# Side-chain replacements in a minibinder for a YbhB/YbcL family protein

The target, a YbhB/YbcL family Raf kinase inhibitor-like protein: MEISSPSFKEGENIPTKHTCDGENISPALEIGALPEGVLSLALIADDPDAPAGTWTHWLMWDIPPLNGIPEGAAPGILGRNDFNQTNYGGPCPPLGTHRYFFRMYALNCTLNLPEGSTKDELLEAMRNHVLASGELMGVYSR

The starting binder, 69 residues long: GPPFPPPPGEPLTEEEREEVLRKLIKFIRKILREIEEGRRKGTEPKVNIFDVYNVIELSELLIQQALLQ

The site consists mostly of loops. The binder's second helix lies across the target's P51, A52, W55, F83, C92 and P94, a largely nonpolar surface with backbone groups available for hydrogen bonds. The binder's N-terminal loop runs beside target T97, H98 and R99.

All structures and outcomes here are computed predictions rather than measurements. Each design is made from, and compared with, the reference: the best binder so far, initially the starting sequence.

## Design 1

Q: Suppose the binder changes from Q to F at position 64. What happens to binding?

A: It is predicted to weaken greatly. Binder Q64, in the second helix, hydrogen-bonds to the backbone of target P51, which a phenyl ring cannot do. That loss may contribute, but the new complex is too uncertain to interpret.

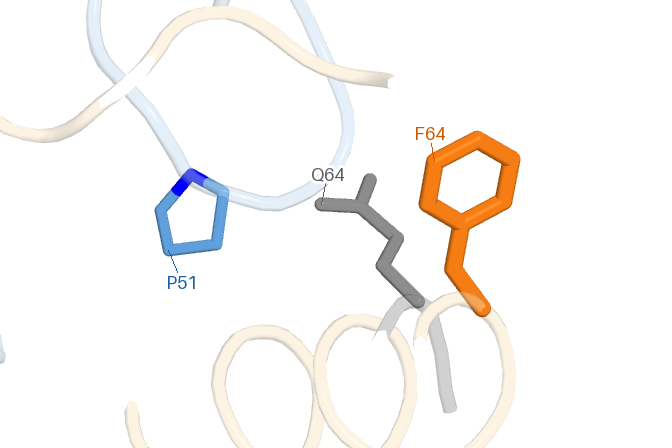
Q to F at position 64 beside target P51, with the old side chain gray, the new one orange and target residues blue. Throughout, dashed lines are the polar contacts of just the one model drawn; the description keeps to bonds found in a majority of the models.

## Design 2

Q: Is binding stronger or weaker with F to R at position 50?

A: Much weaker, by prediction. Binder F50 rests against target C20, N24, F83, G89 and C92. A charged group plausibly suits this uncharged patch poorly, though no reliable placement emerges for the arginine variant.

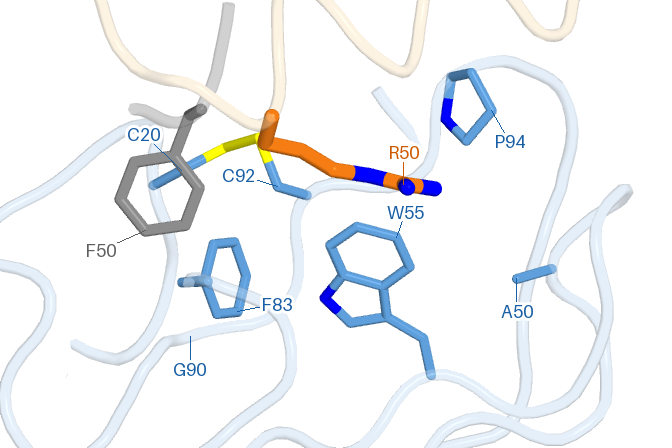
F to R at position 50, with target residues including C20, W55, F83 and C92.

## Design 3

Q: What is the net effect of N to L at position 54?

A: A predicted gain in binding, and this becomes the reference. The asparagine touches target P94, while leucine also reaches target C92. A nonpolar side chain probably complements the proline ring and cysteine better than an amide does.

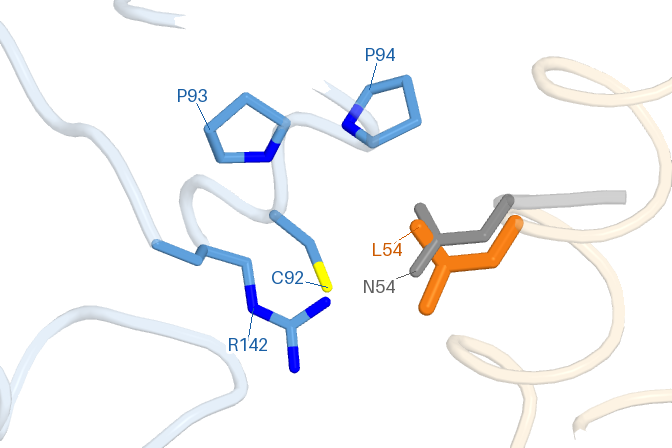
N to L at position 54, with target C92, P93, P94 and R142.

## Design 4

Q: Suppose E to N at position 57 is introduced. How does binding respond?

A: It is expected to improve, and the replacement joins L54 in the reference. Asparagine keeps the hydrogen bond to the backbone of target A52 and the contacts with P51 and P94, but gives up packing against A50 and A52. Binder Y53 also gains contact with target P94. The benefit may come from keeping the bond without holding a negative charge against a nonpolar surface.

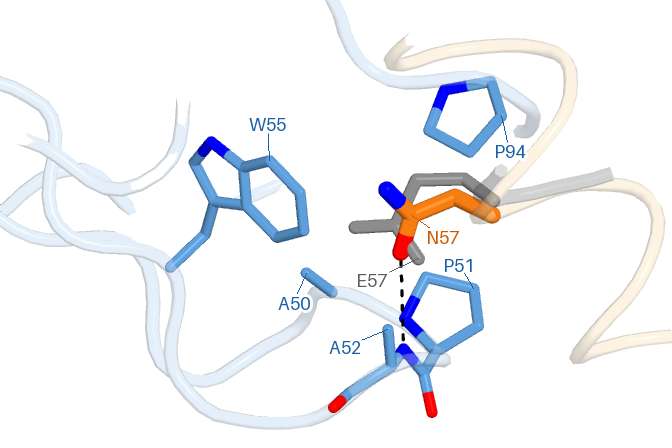
E to N at position 57, with target A50, P51, A52, W55 and P94.

## Design 5

Q: Stronger or weaker: how does the binder fare with F to M at position 4 and F to V at position 50?

A: Neither; predicted binding is about equal, so the reference stays. In the binder's loop, methionine only grazes target R99, where the ring rested. Valine gives up the broad patch under binder F50 and just brushes target C92. Binder I49, Y53 and L54 lose contact with target Q85, P94 and C92, respectively. A new hydrogen bond from binder Y53 to the backbone of target C92 may compensate, but the contacts do not fully explain this tolerance.

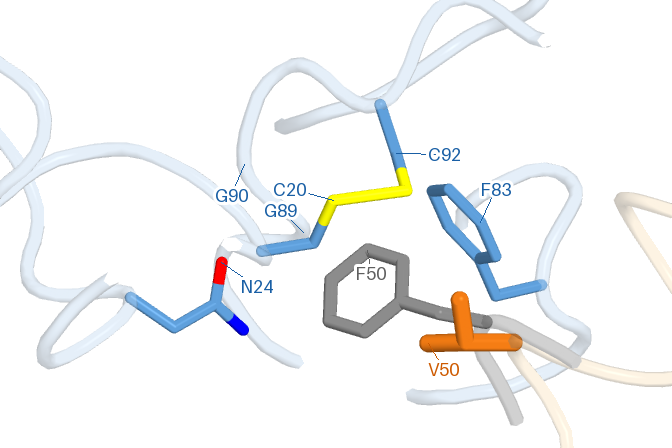
F to V at position 50, with target C20, N24, F83, G89, G90 and C92.

## Design 6

Q: What does P to K at position 11 do to binding overall?

A: No net effect is predicted, and the proline stays. Neither residue makes lasting contact with the target from this loop position. Binder N57 loses contact with target P94, and binder L61 with target L95, at no evident cost.

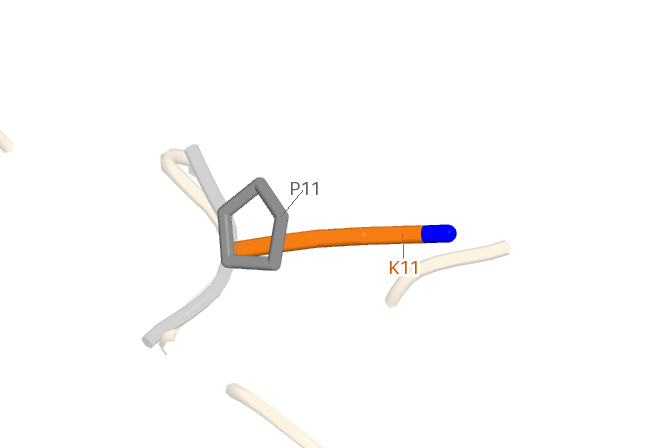
P to K at position 11, with no target residue near enough to draw.

## Design 7

Q: Suppose the reference takes N to Q at position 57. What follows?

A: Little change in modelled binding, so asparagine remains. Glutamine likewise touches target P51 and P94 and bonds to the A52 backbone, suggesting that either neutral amide serves. Elsewhere, binder P2 gains contact with target G96, and binder Y53 parts from target P94.

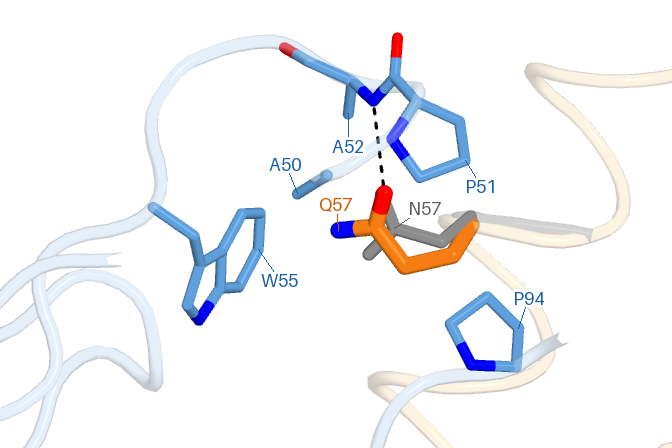
N to Q at position 57, with target A50, P51, A52, W55 and P94.

## Design 8

Q: Does E to V at position 60 make binding stronger or weaker?

A: Neither, as computed, and the reference stands. Both side chains lie against target P51 and A52, although binder I56 loses contact with target W55. The glutamate's charge appears to matter little here.

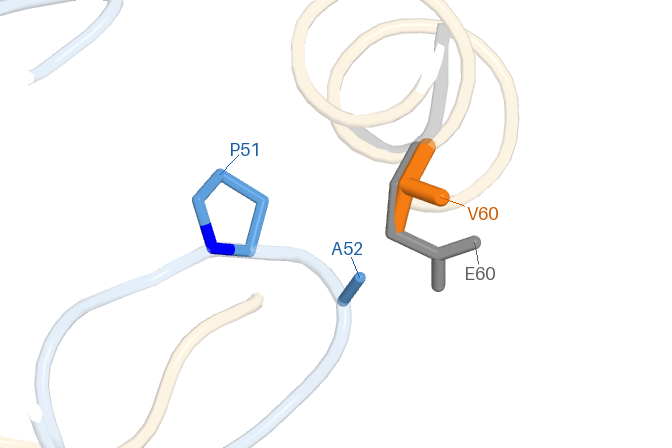
E to V at position 60, with target P51 and A52.

## Design 9

Q: What is the net result of L to P at position 61?

A: A predicted loss of binding, so leucine is kept. It covers target P51 and L95, whereas proline scarcely reaches P51. Binder Q64 also loses its hydrogen bond to the target's P51 backbone. Proline lacks the backbone NH that a helix uses for hydrogen bonding, so it may distort this stretch.

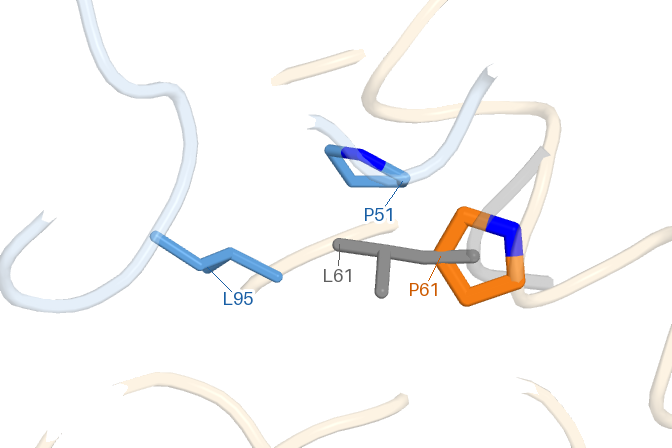
L to P at position 61, with target P51 and L95.

## Design 10

Q: Suppose F to L at position 50 comes with L to Q at position 54. What happens?

A: Binding is expected to weaken, and neither is kept. Binder L50 retains only target F83 from the ring's patch. Binder Q54 still touches target P94 but trades packing against C92 for a bond to its backbone. Binder Y53 bonds to that backbone too, while binder I49 leaves target Q85. The new bonds seem not to repay the lost nonpolar contact, though neither replacement can be blamed alone.

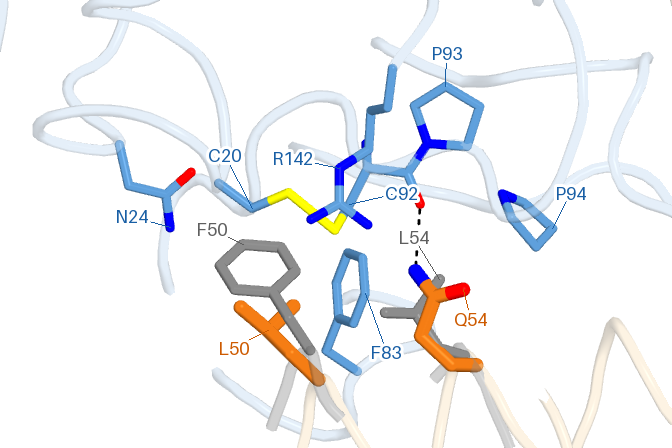
F to L at position 50 and L to Q at position 54, with target residues including F83, C92 and P94.

## Design 11

Q: Which word fits binding after Y to F at position 53 and I to V at position 56: stronger or weaker?

A: Weaker, by prediction, so the reference holds. Binder F53 keeps the tyrosine's contacts with target W55, F83, C92 and P94. The shorter binder V56 loses target W55 and only skims A52. Reduced cover of the tryptophan is a plausible cause, but the missing hydroxyl could also matter.

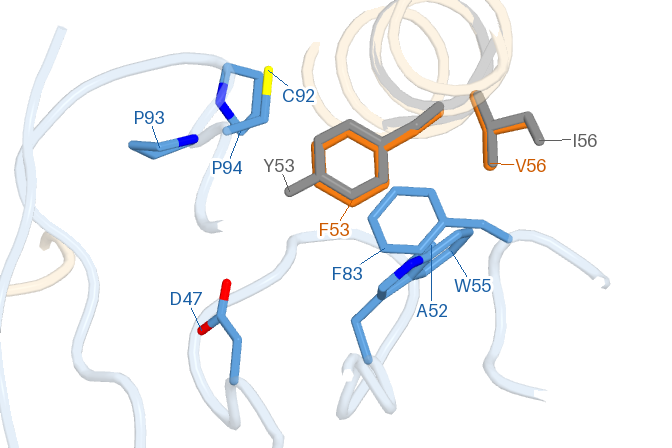
Y to F at position 53 and I to V at position 56, with target residues including A52, W55, F83 and C92.

## Design 12

Q: On balance, what comes of L to V at position 54?

A: A loss in computed binding, and leucine stays. Valine touches target P94 but not C92, like the original asparagine, and binder L61 loses target L95. Nonpolar character alone seems insufficient: leucine reaches farther and is also better suited to a helix.

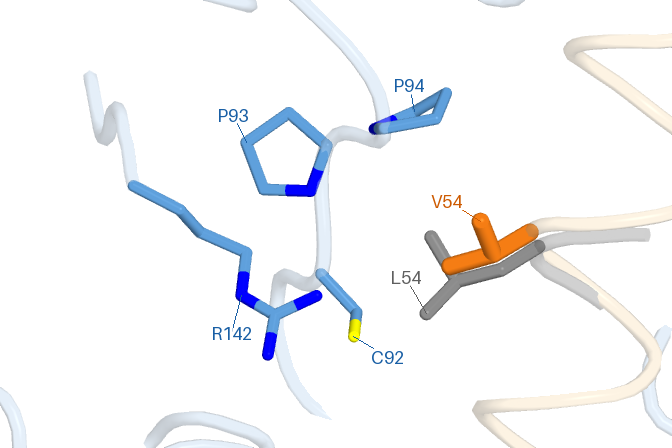
L to V at position 54, with target C92, P93, P94 and R142.

## Design 13

Q: Suppose L to I at position 58 is made. How does binding change?

A: It is predicted to weaken, so the replacement is dropped. Both isomers touch target P94, while binder N57 loses its contact there. That same loss is harmless in design 6, so the contacts leave this result unexplained. Isoleucine's branch beside the backbone may fit the helix less well.

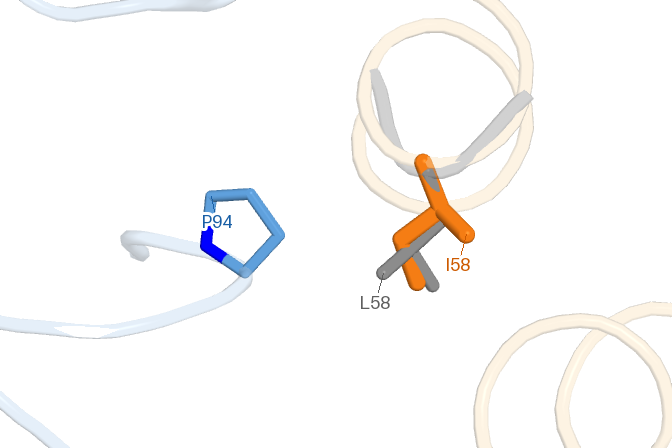
L to I at position 58, with target P94.

## Design 14

Q: Is binding stronger or weaker with P to A at position 5 and I to P at position 49?

A: Stronger, as modelled, and both enter the reference. Binder P5 lies against target D49 and H98; alanine, which has a backbone NH, instead forms a main-chain hydrogen bond with target T97. Binder P49 keeps target Q85 but loses F83, and it sits early in the helix, where proline is generally easier to accommodate. Binder Y53 gains a bond to the backbone of target C92. The added bonds may explain the gain, but neither replacement is tested alone.

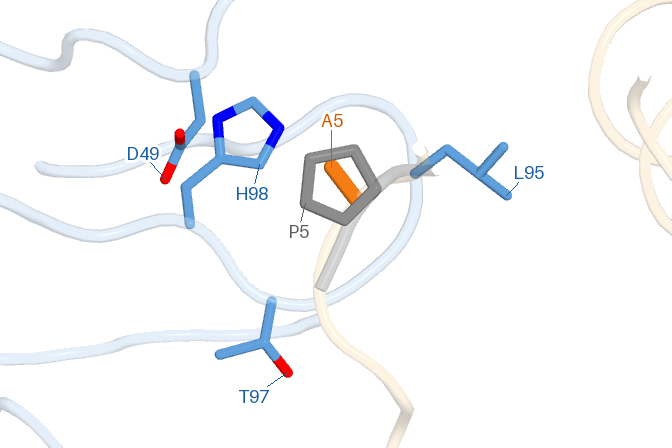
P to A at position 5, with target D49, L95, T97 and H98.

## Design 15

Q: What is the net effect of F to P at position 4 with P to K at position 11?

A: Essentially none is predicted, and neither is adopted. Binder F4 now rests on target T97 and V139, whereas proline finds no stable partner, and position 11 still has none. Binder P2 and P3 lose their backbone bonds to target T97, and P2 leaves target S141. New contacts of binder P6 with target D49 and binder L12 with target L95 may offset this.

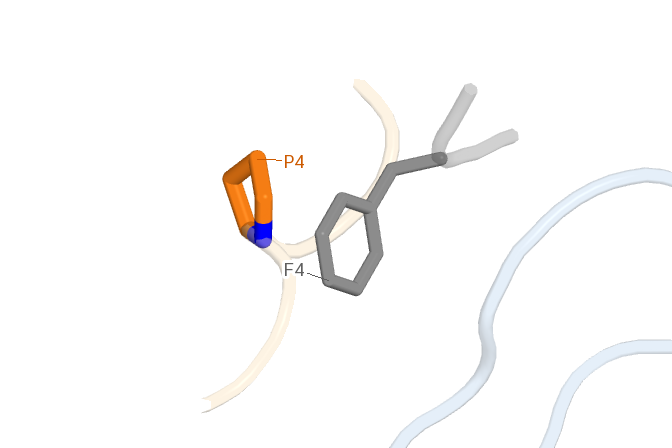
F to P at position 4, with the old binder overlaid on the new pose and no target residue near enough to draw.

## Design 16

Q: Suppose the binder takes F to G at position 4. What happens to binding?

A: Little change is expected, and the reference stays. Glycine loses the ring's contacts with target T97 and V139, and the binder's P2–P3 segment again releases target T97 and S141. With no new contacts to compensate, the tip of this loop appears to contribute little.

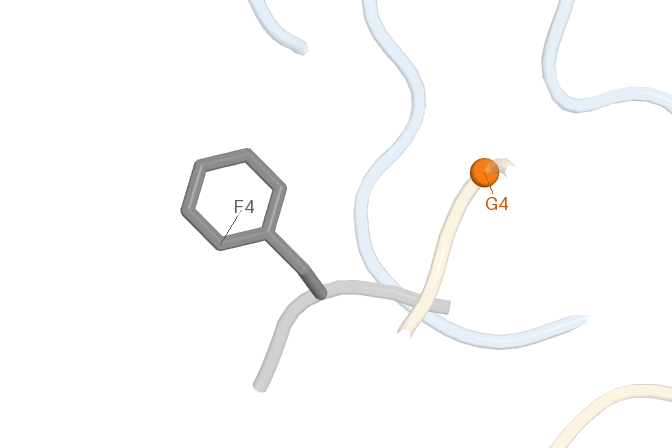
F to G at position 4, with the old binder overlaid on the new pose and no target residue close enough to show.

## Design 17

Q: Stronger or weaker: which describes binding with E to A at position 44 and N to Q at position 57?

A: Neither; the prediction is about level, and the reference is unchanged. Binder loop position 44 has no persistent target contact either way. Glutamine preserves the contacts with target P51 and P94 and the A52 backbone bond, while binder Y53 loses target P94, echoing design 7.

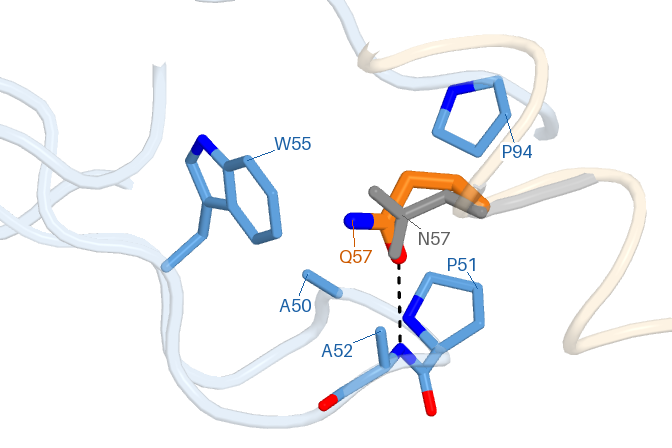
N to Q at position 57, with target A50, P51, A52, W55 and P94.

## Design 18

Q: What is the overall effect of F to Y at position 50 with N to D at position 57?

A: A large predicted loss of binding, and neither is kept. Tyrosine retains most of the ring's packing and adds hydrogen bonds to target N24 and the G90 backbone. Aspartate still touches target P51 and P94 but loses the A52 backbone bond. Binder P49 gains target F83, while the binder's P2–P3 segment releases target T97 and S141. An unfavorable negative charge at position 57 would agree with design 4, although the tyrosine may share responsibility.

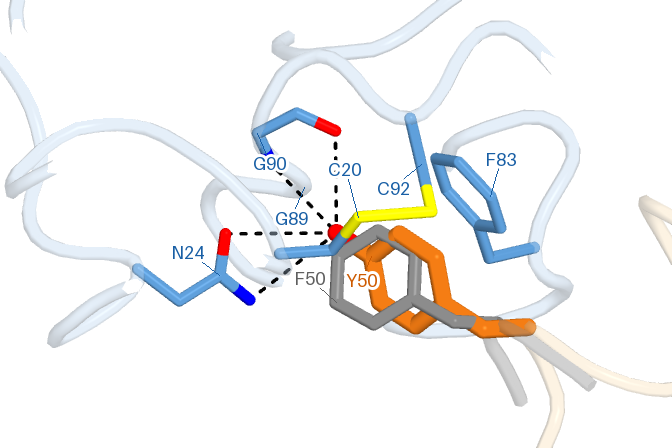
F to Y at position 50, with target C20, N24, F83, G89, G90 and C92.

## What the target wants from a binder

The best binder overall is design 14: GPPFAPPPGEPLTEEEREEVLRKLIKFIRKILREIEEGRRKGTEPKVNPFDVYLVINLSELLIQQALLQ

It carries P to A at position 5, I to P at position 49, N to L at position 54 and E to N at position 57. It is predicted to bind far better than the start, with a confidently modelled interface.

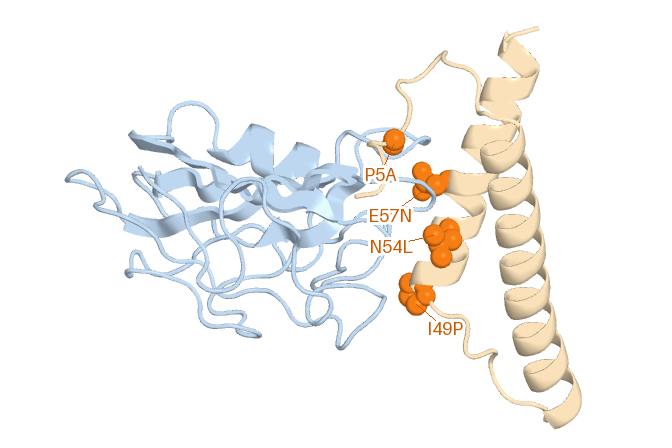
The final complex, with the target pale blue, the binder pale orange and side chains that differ from the start as orange spheres.

The predictions favor a second helix that lays nonpolar side chains over target W55, F83, C92, P51 and P94. On the binder, that means leucine at positions 54, 58 and 61, with Y53 and I56 kept as a pair. Phenylalanine at position 50 covers a broad patch, though valine is tolerated in one combination. Neutral amides are favored for bonding to the target's backbone: asparagine or glutamine at binder position 57, and glutamine at 64. Binder A5 and P49 help together, while positions 4, 11, 44 and 60 tolerate the replacements tried.

The predictions argue against arginine at binder position 50, an acidic residue at 57, valine at 54, isoleucine at 58, proline at 61 and phenylalanine at 64. Extra hydrogen bonds do not by themselves ensure better modelled binding.